The target is a bacterial DUF1653 domain-containing protein.

Target sequence: MKVKKGIYKHFKGHTYKVIGIGRHSESLEEFVVYINTEDENDIWLRPEKMFLENVTKDGETFPRFQFIKED

Starting minibinder: MSEIDPDDIDNMDLYEVEVIFEDGGVIKAKVAFLYSEDDRLLVASNPYYNYLAKDLKKKGYDGIKSIIIKKLKKR

All structures here are computer models, and every effect on binding is predicted from them rather than measured.

Q: Binder L52, in helix 2, rests against the target's I43. What does L52V do?

A: It is predicted to diminish binding, so the starting design remains the baseline. The variant cannot be placed reliably on the target. Valine may be too short to reach I43, and it is also less at home in a helix.

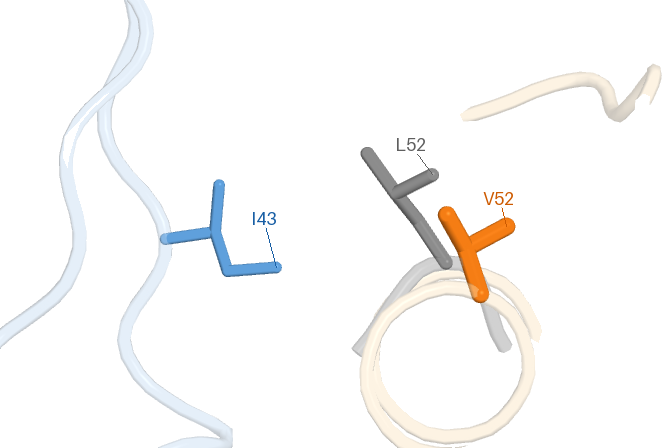
L52V beside target I43, with the old side chain gray, the new one orange and target residues blue. Each close-up shows one of several predicted models, with close polar atoms joined by dashes; only those that persist from model to model count as bonds in the text.

Q: Binder I69, in strand 4, lies against target G22, R23, H24, F31 and L45, and its backbone hydrogen-bonds to R23 and S25. How does I69H fare?

A: Predicted binding falls sharply, and no dependable pose emerges. A polar ring probably suits the greasy surface of target F31 and L45 poorly.

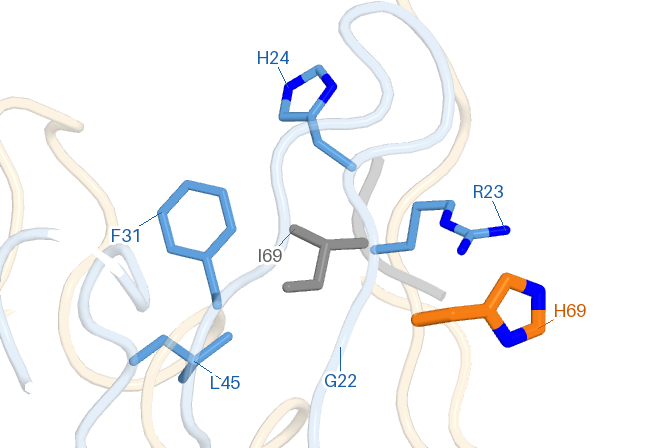
I69H laid onto the earlier design's pose, with target G22, R23, H24, F31 and L45.

Q: What happens when F33Y, L42I, L52M and I69M come together? Binder F33 in strand 2 has no steady contact, L42 in strand 3 meets target F31, and L52 and I69 sit as described.

A: The set is predicted to diminish binding and is dropped. Its placement is uncertain. The side chains stay largely hydrophobic, which suggests that shape matters too, but no single substitution can be blamed.

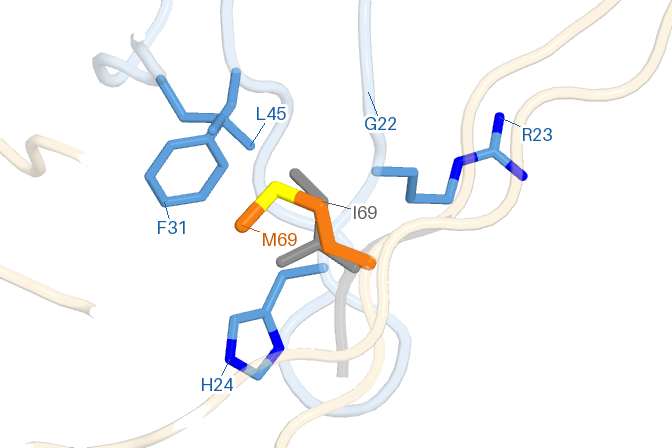
I69M among target G22, R23, H24, F31 and L45.

Q: I69W puts a large aromatic where the binder's isoleucine meets target F31 and L45. What follows?

A: Diminished binding is predicted, though the loss is smaller than with histidine. There is no trustworthy pose to inspect. Tryptophan may supply some of the needed hydrophobic surface while fitting less neatly than isoleucine.

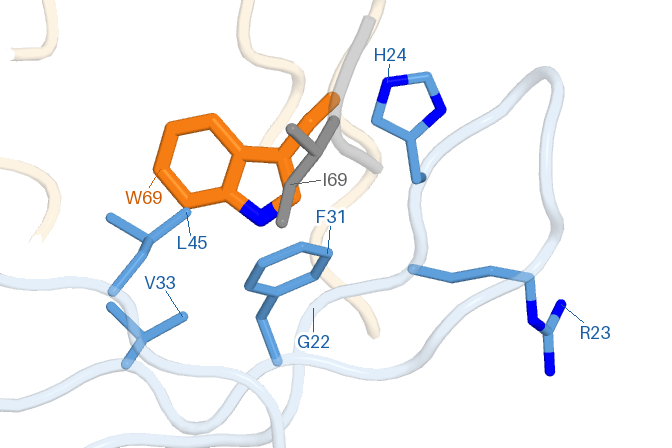
I69W with target G22, R23, H24, F31, V33 and L45.

Q: In the binder's loops, D38 forms a salt bridge with target K12, S45 hydrogen-bonds to the target's N41 backbone, and Y61 lies on target K17, I19 and I35. Binder L42 touches target F31. What comes of D38E, L42A, S45A and Y61F?

A: Together they are predicted to diminish binding, and the baseline stands. The complex is poorly defined. Trimming the leucine and removing the serine hydroxyl could each cost contact, but this trial cannot separate the effects.

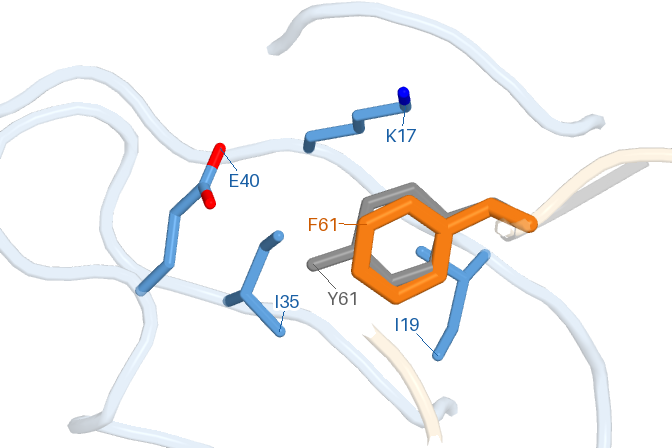
Y61F near target K17, I19, I35 and E40.

Q: Binder R40, in strand 3, only grazes target R46 and M50. What is the effect of R40K?

A: It is predicted to boost binding and becomes the baseline. K40 has no steady target contact, so the contacts do not explain the gain. Some other binder residues sit a little differently in this model.

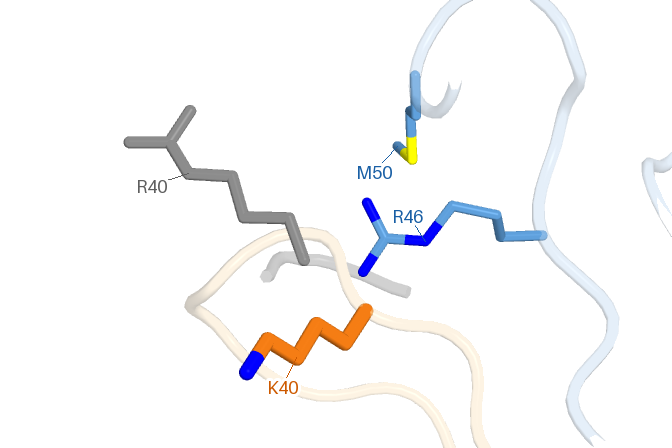
R40K with target R46 and M50.

Q: Binder Y61 now rests on target I19, I35 and E40. What does Y61F do alone?

A: Predicted binding is about unchanged, and tyrosine stays. F61 touches the same residues, while binder Y15 picks up contact with target H24. The ring seems to do the work here, with little need for the hydroxyl.

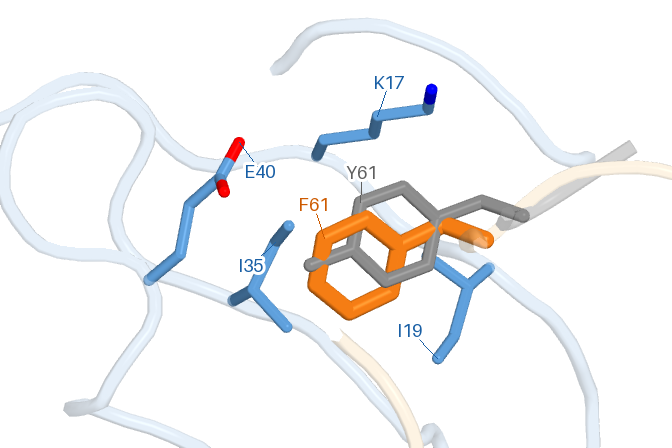
Y61F alongside target K17, I19, I35 and E40.

Q: Binder K57, in helix 2, leans on target E40 and hydrogen-bonds to N41. How does the charge reversal K57D turn out?

A: It is predicted to diminish binding greatly, leaving no clear docking arrangement. Aspartate is probably too short to keep the hydrogen bond, and it would bring a negative charge close to target E40.

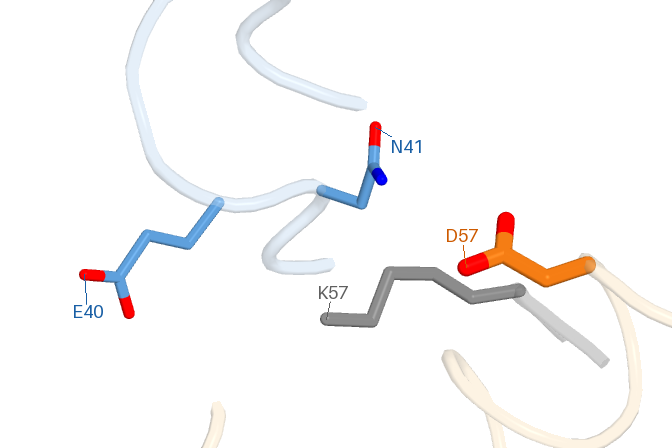
K57D beside target E40 and N41.

Q: In the same helix, binder A53 sits against target N41 and I43. What about A53F?

A: A steep drop in binding is predicted, and the model cannot settle on a pose. The helix likely lies too close to the target here to make room for a phenyl ring.

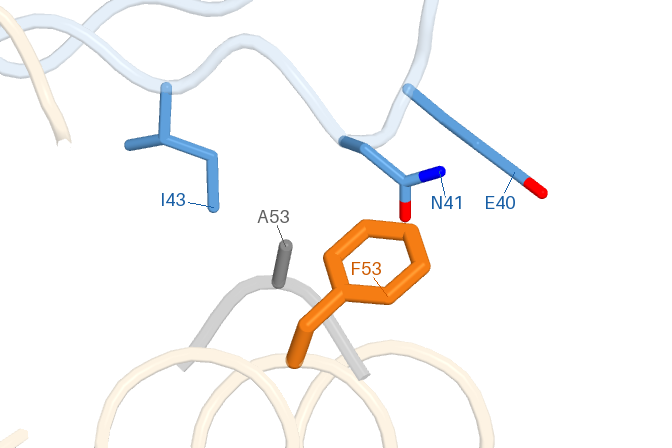
A53F with target E40, N41 and I43.

Q: How do S45G, A53M, I64F and I69L fare together? Binder S45 brushes target N41, A53 meets target N41 and I43, loop residue I64 touches target I19, and I69 covers target G22, R23, F31 and L45.

A: The combination is predicted to diminish binding severely and is discarded. No reliable contacts can be read. Crowding at binder position 53 would fit the A53F result, although any of the substitutions may contribute.

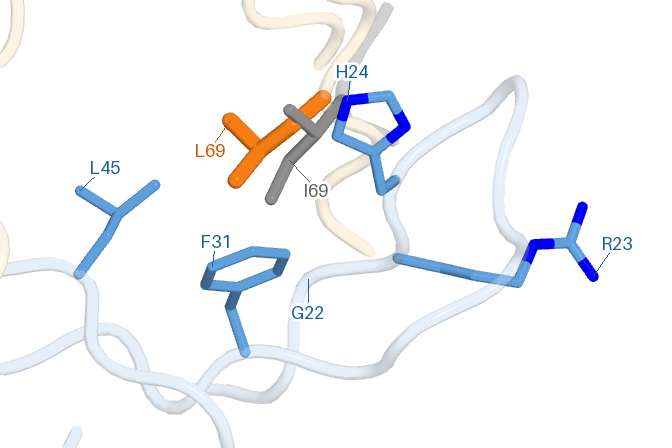
I69L among target G22, R23, H24, F31 and L45.

Q: Binder loop residue D39 contacts target M50 in the baseline. What does D39H change?

A: Predicted binding holds about level, so aspartate is retained. H39 only skims target M50, while binder K40 now settles against it. One contact may simply stand in for the other.

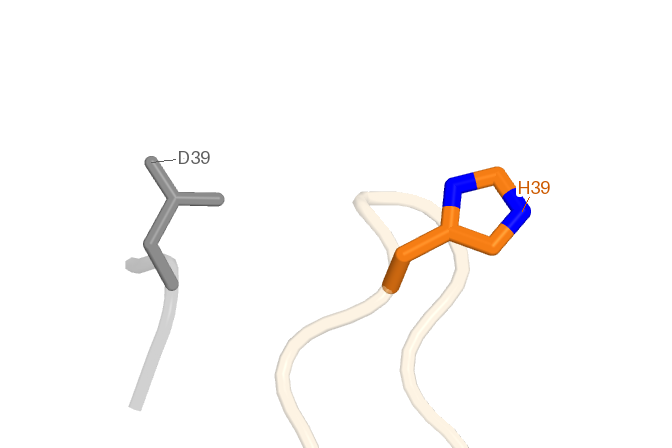
D39H with the old binder laid onto the new pose and no target residue near enough to draw.

Q: Binder V43, in strand 3, makes only glancing contact with target I43 and W44. What results from V43R?

A: It is predicted to boost binding greatly and joins R40K in the baseline. R43 forms a salt bridge with target D42 and lies against W44. Elsewhere, binder F33 gains contact with target L45, and binder N50 hydrogen-bonds to the target's N41 backbone. Arginine plausibly suits this spot because its long side chain can cover the aromatic ring while its charged tip reaches the acid.

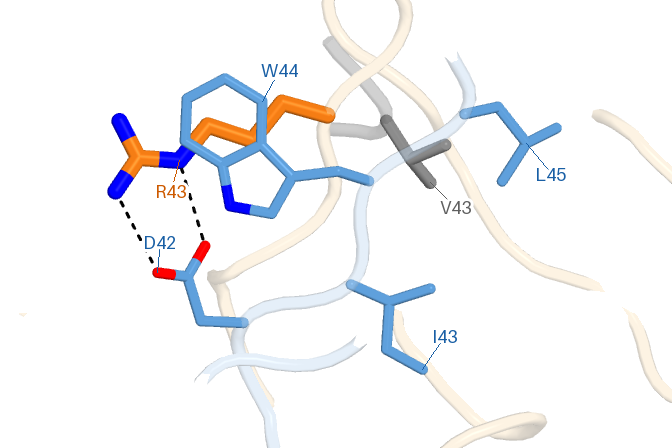
V43R with target D42, I43, W44 and L45.

Q: Binder P6 in helix 1, G25 in strand 2 and D38 have no lasting target contact in this baseline, whereas L41 in strand 3 lies on target W44 and R46. What do P6E, G25S, D38E and L41S do?

A: A boost in binding is predicted, and all four are carried forward. S41 still touches target W44 and R46, and the other three still lack steady contact. The contacts offer no clear explanation, and no one substitution earns the credit.

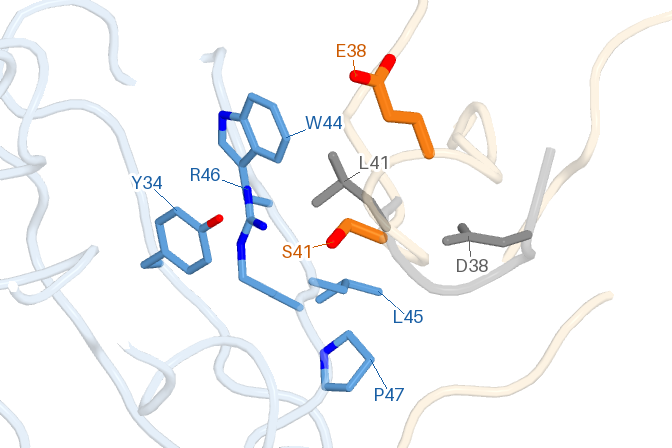
L41S and D38E with target Y34, W44, L45, R46 and P47.

Q: What is the outcome of Y15Q, N50D, A53V and K73D? Binder Y15 in strand 1 grazes target H24, loop residue N50 bonds to the target's N41 backbone, A53 rests on that same asparagine, and loop residue K73 has no steady partner.

A: This group is predicted to diminish binding sharply and is not kept. Its position on the target is unresolved. Aspartate at 50 cannot donate asparagine's hydrogen bond, and valine may crowd position 53, but neither effect is isolated.

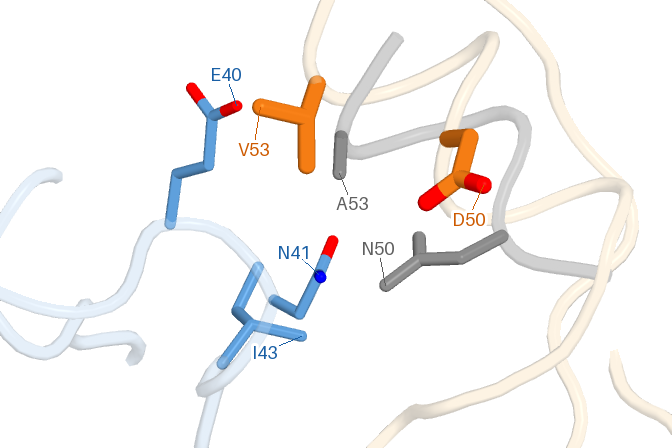
A53V and N50D near target E40, N41 and I43.

Q: Binder R43 engages target D42 and W44, K57 meets target E40 and N41, I64 contacts target K5 and I19, and I69 lies on target G22, F31 and L45. How do R43M, K57E, I64F and I69N compare with the baseline?

A: Predicted binding is greatly diminished, with no credible pose. Losing positive charges beside target D42 and E40 is a plausible cause, as is putting a polar group on the hydrophobic patch. Their shares are unknown.

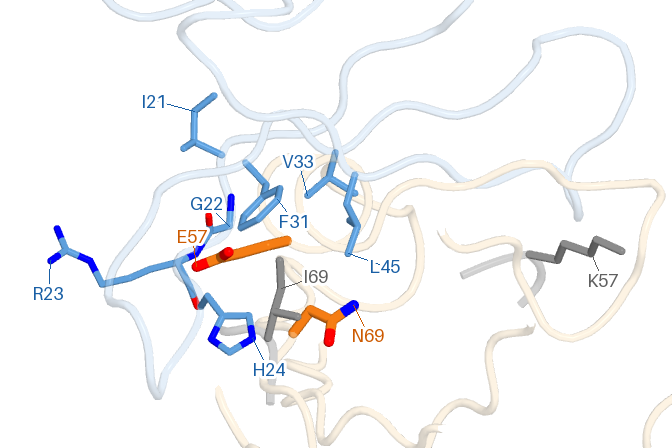
I69N and K57E laid onto the earlier design's pose, with target residues including G22, R23, F31 and L45.

Q: A53G removes the binder methyl group that touches target N41. How does the design respond?

A: The substitution is predicted to diminish binding greatly, so alanine stays. G53 only brushes target E40, N41 and I43. Binder A44 loses its packing against target I43, and binder K57 loses its hydrogen bond to N41, although binder D39 gains contact with target W44 and a backbone hydrogen bond to R46. Glycine may leave a gap and loosen the helix. Taken with A53F, this suggests a close fit for alanine.

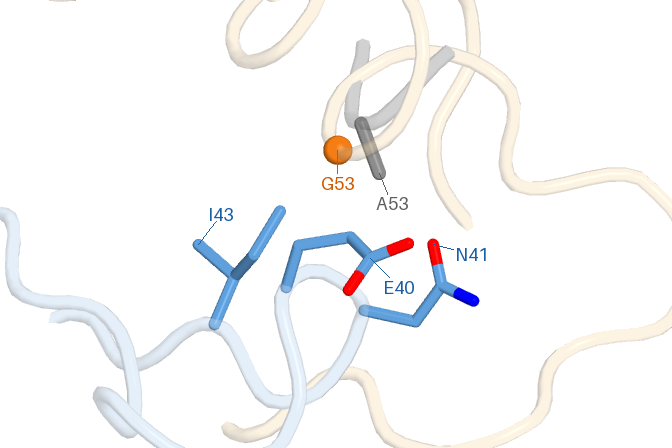
A53G beside target E40, N41 and I43.

The best design overall carries P6E, G25S, D38E, R40K, L41S and V43R. It is predicted to bind far better than the start, and its interface is modelled with confidence.

Final sequence: MSEIDEDDIDNMDLYEVEVIFEDGSVIKAKVAFLYSEEDKSLRASNPYYNYLAKDLKKKGYDGIKSIIIKKLKKR

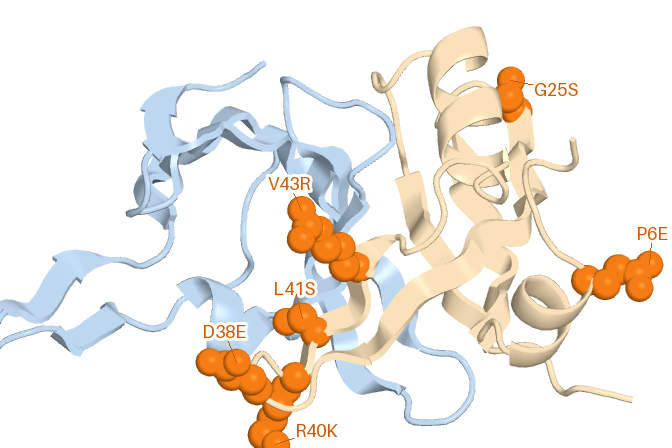
The whole final complex, with the target pale blue, the binder pale orange and side chains that differ from the start as orange spheres.

The predictions favor a binder that pairs its backbone with two target strands: binder L42 and A44 with target L45 and I43, and binder I67 and I69 with target R23 and the adjoining S25. Hydrophobic side chains accompany this pairing. Isoleucine at 69 is preferred to histidine or tryptophan over target F31 and L45, and leucine at 52 to valine against target I43. Binder Y61, I64 and I67 gather around target I19, with phenylalanine serving about equally at 61.

Along the target's E40, N41 and D42 loop, the predictions favor long, positive binder side chains, arginine at 43 and lysine at 57, with a small alanine at 53. Binder N50 adds a hydrogen bond there. The changes to avoid are an acid at 57, a bulky ring or glycine at 53, a shortened side chain at 52, and a polar or oversized one at 69.